Mutations in an antibody Fv against Pseudonocardia RelE

The binder covers a largely helical face of RelE, the mRNA-degrading endonuclease of a RelBE toxin-antitoxin system from Pseudonocardia. The surface mixes hydrophobic and acidic side chains and extends to the target's N-terminus and nearby strands and loops. All structures and outcomes here are computed, and no affinity has been measured.

Target sequence: MSYTIKVYPEVQAAIANLPPAGRTALAELYTVLELTPWAGPSVNPVANPDGELRNLPFGPDAAGLLTYLVLERDDEVHLVSLLWAG

Starting Fv: VH: EVQLVESGGGLVKPGGSLRLSCAASGFTFSNYEMNWVRQAPGKGLEWVGRIKAKPGSHPTDYAAPVKGRFTISRDDSKNTLYLQMNSLKSEDTAVYYCTTLVYYGGSGPSPIYWGQGTLVTVSS VL: QSVLTQPPSVSGAPGQRVTISCTGSSSNIGGISLVYWYQQLPGTAPKLIIYGNDRRPSGVPDRFSASKSGPSASLAITGLQAEDEADYYCQSFDRELGLRMVFGTGTKVTVL

HC and LC mark the binder's heavy and light chains, each numbered sequentially, and residues without a prefix belong to the target. Each mutant is built on the best design so far and compared with it.

HC E33S in CDR-H1 with HC G108N in CDR-H3 is expected to reduce affinity. HC Ser33 keeps the main-chain hydrogen bond to Thr36, but trades the glutamate's packing on Leu35 for a hydrogen bond to that residue's backbone. HC Gly108 only grazes Glu28, and asparagine finds no lasting partner. Either mutation could be responsible.

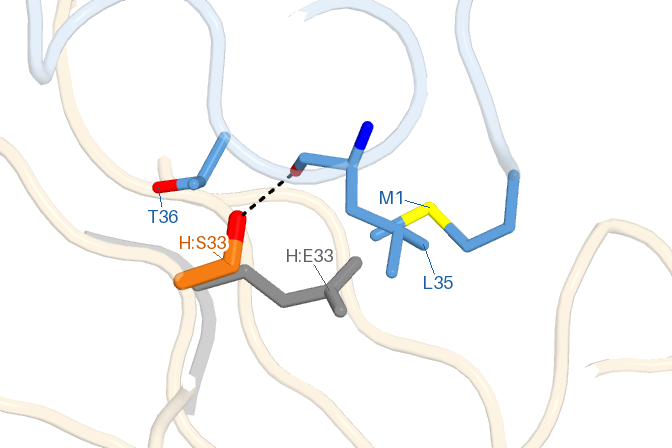
HC E33S beside Met1, Leu35 and Thr36, with the old side chain gray, the new one orange and target residues blue. These views use one predicted model apiece and draw its polar contacts as dashes; a bond that most other predictions lack is treated as absent in the text.

HC K54E, in CDR-H2, is also expected to reduce affinity. The lysine forms a salt bridge with Asp50, whereas the glutamate lies against Glu72. Replacing an attraction with two neighboring negative charges probably explains the loss.

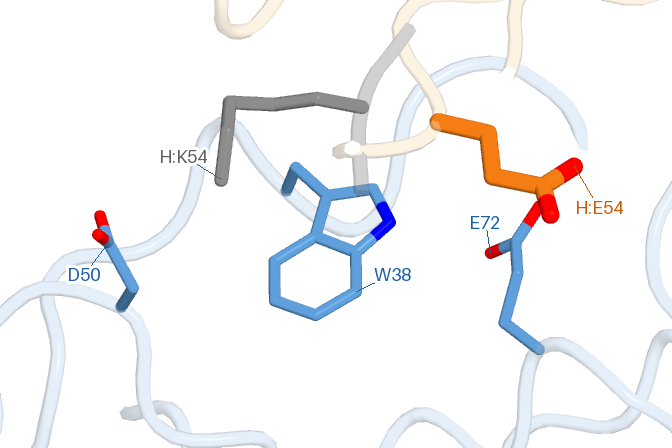
HC K54E with Trp38, Asp50 and Glu72.

Pairing HC G108R with LC G98I in CDR-L3 is expected to reduce affinity. The arginine makes no steady contact, although Glu28 is nearby. The isoleucine rests on Met1 and Ser2, where glycine only brushes Ser2, and LC Leu34 gains contact with Glu28. Losing a flexible glycine from either loop may cost more than this packing returns.

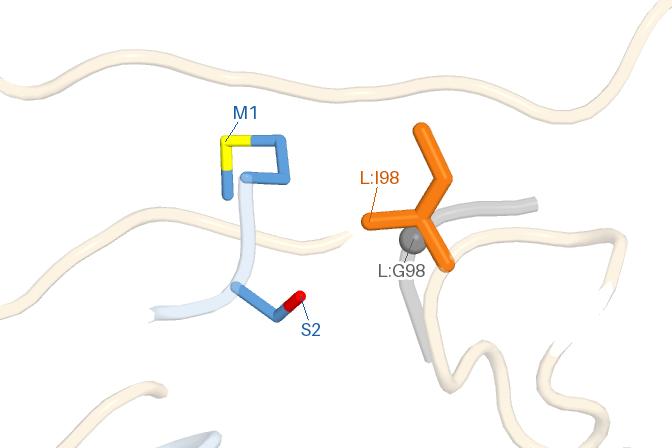
LC G98I with Met1 and Ser2.

HC L101Q, in CDR-H3, is expected to reduce affinity sharply. The leucine sits against Thr31 on the target helix, and with glutamine the complex cannot be placed reliably. A polar amide may be poorly suited to this spot, though there are no dependable new contacts to inspect.

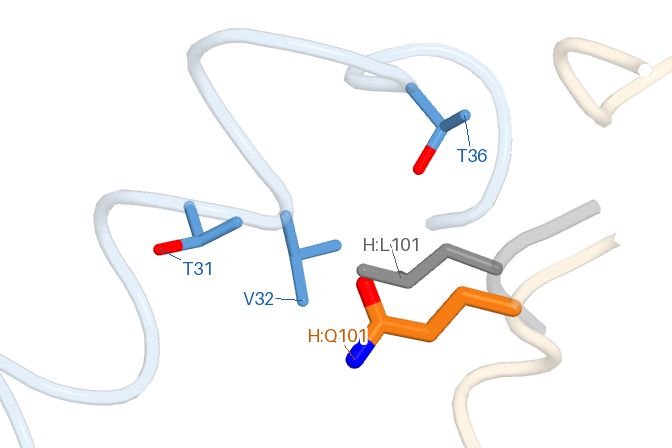
HC L101Q with Thr31, Val32 and Thr36.

HC K54G is expected to enhance affinity. The salt bridge to Asp50 disappears and the glycine makes only glancing contact with Trp38, so contacts do not explain the gain. CDR-H2 may settle better with a more flexible backbone or less bulk. This mutant becomes the best design so far, and HC Gly54 is carried forward.

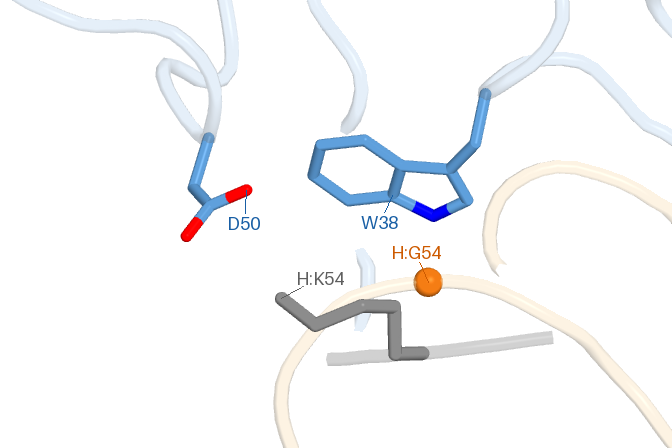
HC K54G with Trp38 and Asp50.

HC Y32N, in CDR-H1, is expected to leave affinity about the same. The tyrosine lies on Thr36 and Ala39, which asparagine hardly reaches, and HC Tyr103 loses Leu29. Meanwhile HC Asn31 gains Ala39, and HC Ser107 gains packing on Phe58 and a backbone hydrogen bond with Gly59. These shifts may offset one another, and the tyrosine stays.

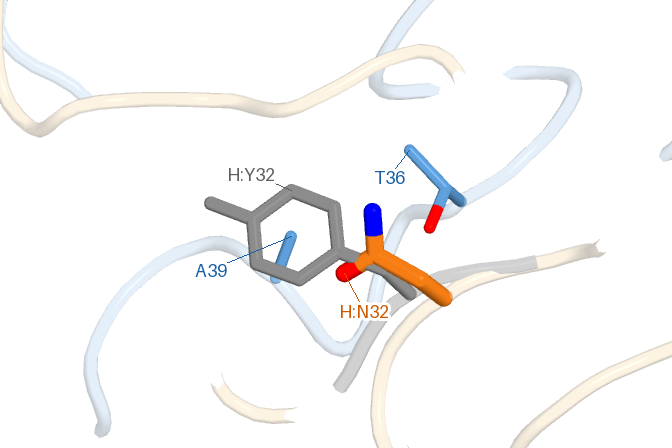
HC Y32N with Thr36 and Ala39.

With HC E33W, the mutation is expected to reduce affinity. The main-chain hydrogen bond to Thr36 persists, and the indole adds packing on Leu35 and Thr36. The contacts alone do not account for the loss, although so large a ring may be hard to accommodate.

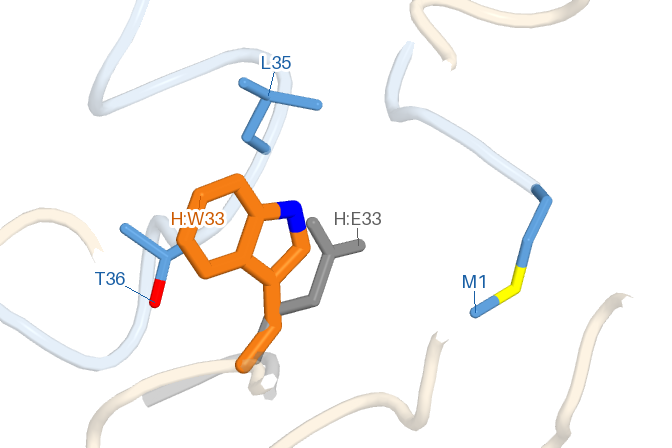
HC E33W with Met1, Leu35 and Thr36.

HC L101Y is expected to reduce affinity greatly. The tyrosine keeps Thr31, reaches Val32 and hydrogen-bonds to Glu28. HC Tyr103 and HC Ser110 also engage Glu28, while LC Arg55 loses its salt bridge to it. The larger, hydroxyl-bearing side chain seems to reorganize this area at the expense of a charge pair.

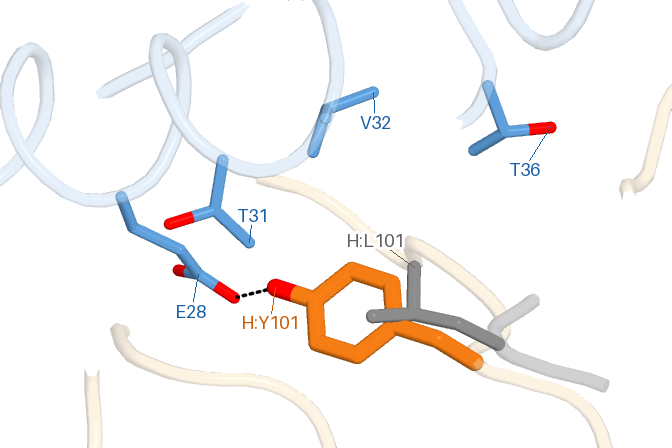
HC L101Y with Glu28, Thr31, Val32 and Thr36.

Together, HC Y32N and HC L101F are expected to reduce affinity. The asparagine again only skims Thr36 and Ala39. The phenylalanine covers Thr31 and Val32, but HC Pro109 comes away from Glu28. Since HC Y32N alone is about neutral, the phenylalanine is the likelier cause, suggesting that leucine's shape matters as well as its hydrophobicity.

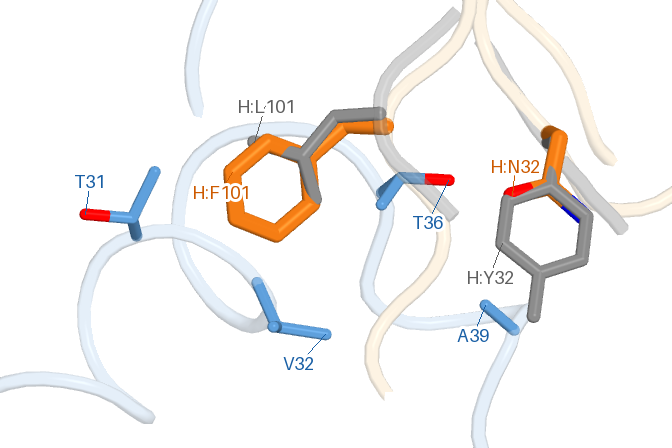
HC L101F and HC Y32N with Thr31, Val32, Thr36 and Ala39.

Combining HC G54M with LC L99Y in CDR-L3 is expected to reduce affinity by a wide margin. The methionine leans on Glu72, and the tyrosine keeps leucine's contacts with Ser2, Glu34 and Leu35 while adding a hydrogen bond to Glu34. More hydrogen bonds form with Met1 and Ser2, but HC Leu101 leaves Thr31. Added bulk at either site could be shifting the fit.

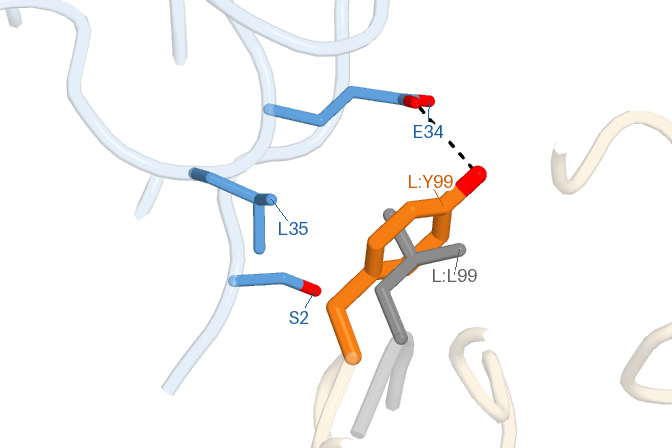
LC L99Y with Ser2, Glu34 and Leu35.

HC E33W with HC P109K in CDR-H3 is expected to reduce affinity substantially. The tryptophan sits on Leu35 and Thr36 as before, while the lysine gives up proline's contact with Glu28 and finds no stable replacement. HC Tyr32 loses Thr36 and HC Leu101 loses Thr31, though LC Leu34 gains Glu28. The drop exceeds that of HC E33W alone, so the proline probably helps, perhaps by holding the loop's shape.

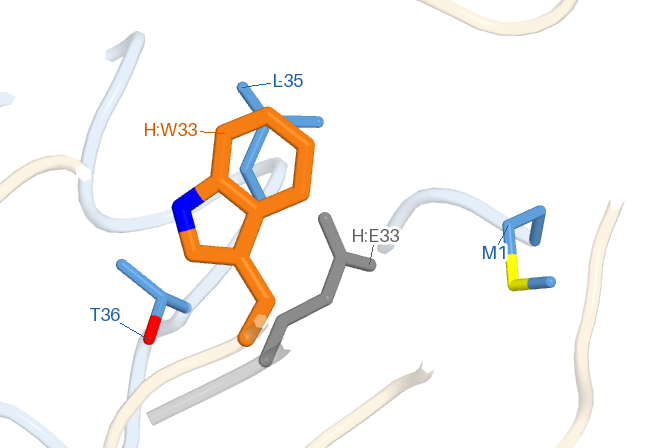
HC E33W with Met1, Leu35 and Thr36.

HC N31G in CDR-H1 with LC L34R in CDR-L1 is expected to enhance affinity greatly. The glycine exchanges asparagine's contacts with Thr36 and Trp38 for a backbone-to-backbone hydrogen bond with Ala39. Where LC Leu34 has only fleeting contact with Glu28 and Thr31, the arginine forms a salt bridge with Glu28, taking over from LC Arg55. HC Gly106 gains a backbone hydrogen bond with Gly59, and HC Leu101 loses Thr31. Closer backbone pairing and a better-placed charge are both plausible causes, and neither mutation is tested alone. Both are carried forward in the new best design so far.

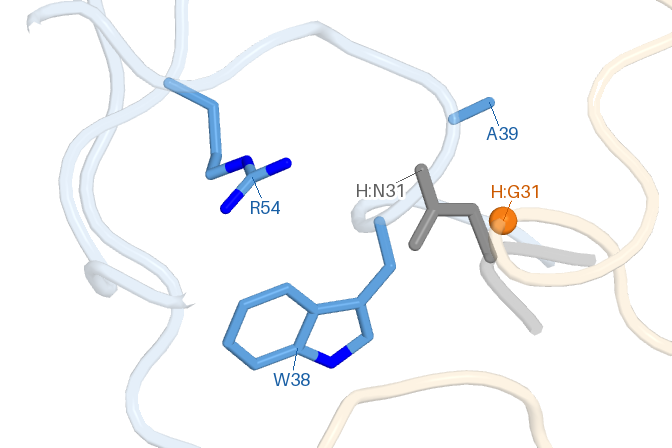
HC N31G with the target's Trp38, Ala39 and Arg54.

HC S107K, in CDR-H3, is expected to reduce affinity. The serine lightly touches Thr24, Ala25, Glu28, Gly59 and Pro60, whereas the lysine holds no contact. Both the bond from HC Gly106 to Gly59 and the salt bridge from LC Arg34 to Glu28 are lost, suggesting that a long, charged side chain displaces the loop.

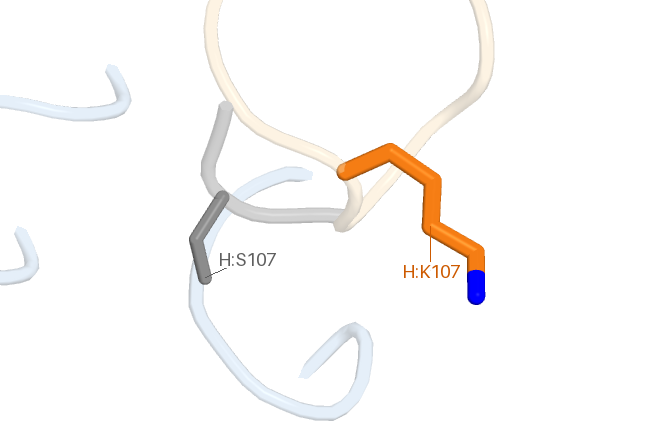
HC S107K, with the old binder laid onto the new pose and no target residue close enough to draw.

HC Y32L with HC S107N is expected to reduce affinity. The leucine keeps Thr36 but loses Ala39, the asparagine settles on Gly59 and Pro60, and HC Gly31 adds a main-chain hydrogen bond to Thr36. The contacts offer no clear cause. The earlier results at these positions cast more suspicion on enlarging HC Ser107, without proving it.

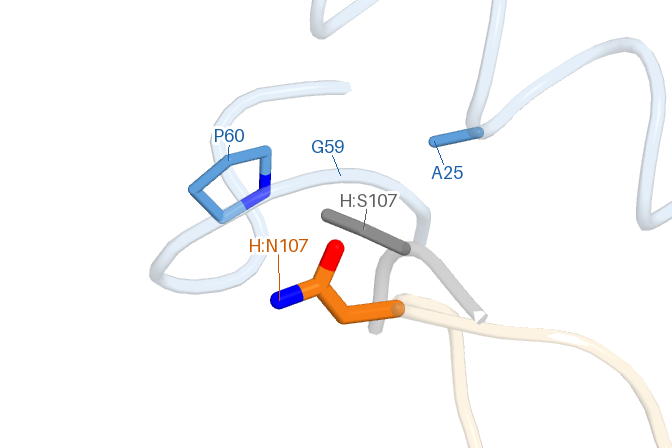
HC S107N with Ala25, Gly59 and Pro60.

HC K52M, in CDR-H2, is expected to reduce affinity severely. The lysine lies along Met1 and Tyr3 and forms salt bridges with Glu72 and Asp75. Methionine has a similar reach but no charge, and the mutant yields no trustworthy binding arrangement. The positive charge probably anchors this side of the interface.

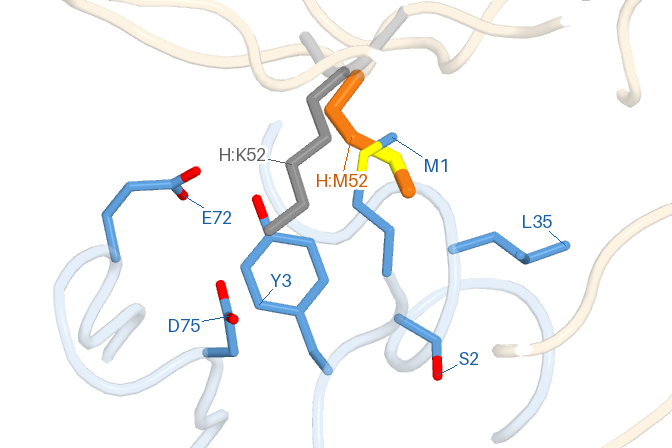
HC K52M laid onto the earlier design's pose, with Met1, Ser2, Tyr3, Leu35, Glu72 and Asp75.

The best design overall carries HC N31G, HC K54G and LC L34R. Its interface is modelled with confidence, and it is expected to bind much more tightly than the starting Fv.

Final Fv: VH: EVQLVESGGGLVKPGGSLRLSCAASGFTFSGYEMNWVRQAPGKGLEWVGRIKAGPGSHPTDYAAPVKGRFTISRDDSKNTLYLQMNSLKSEDTAVYYCTTLVYYGGSGPSPIYWGQGTLVTVSS VL: QSVLTQPPSVSGAPGQRVTISCTGSSSNIGGISRVYWYQQLPGTAPKLIIYGNDRRPSGVPDRFSASKSGPSASLAITGLQAEDEADYYCQSFDRELGLRMVFGTGTKVTVL

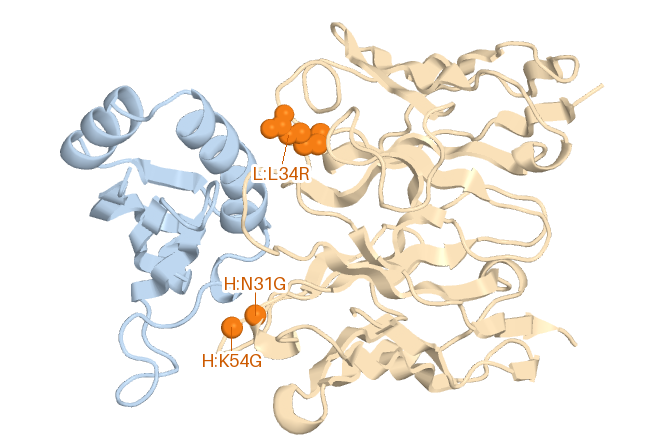
The whole final complex, with the target pale blue, the binder pale orange and side chains that differ from the start as orange spheres.

The predictions favor positive charges placed precisely against the target's acids: HC Lys52 at Glu72 and Asp75, and LC Arg34 at Glu28. LC Arg95 pairs with Glu34, though it is never varied. Hydrophobic contact comes from HC Tyr103 on Leu29, Val32 and Leu56, and from LC Phe93 and LC Leu99 on Leu35, with only the last of these tested. Glycine is favored at HC 54 and, alongside LC Arg34, at HC 31, where the backbone pairs with Ala39. In CDR-H3 the predictions favor a small serine at HC 107, proline at HC 109 and leucine at HC 101, even though that leucine no longer packs on Thr31. HC 32 tolerates asparagine, while HC 33 does best with its glutamate.

The predictions argue against an acid near Glu72, a neutral replacement for HC Lys52, and bulky rings at HC 33 or HC 101. Lysine or arginine at HC 107 to 109 finds no steady partner, despite the acidic surface nearby. Extra contacts alone are a poor guide on this target, since several mutants that gain them are expected to bind more weakly.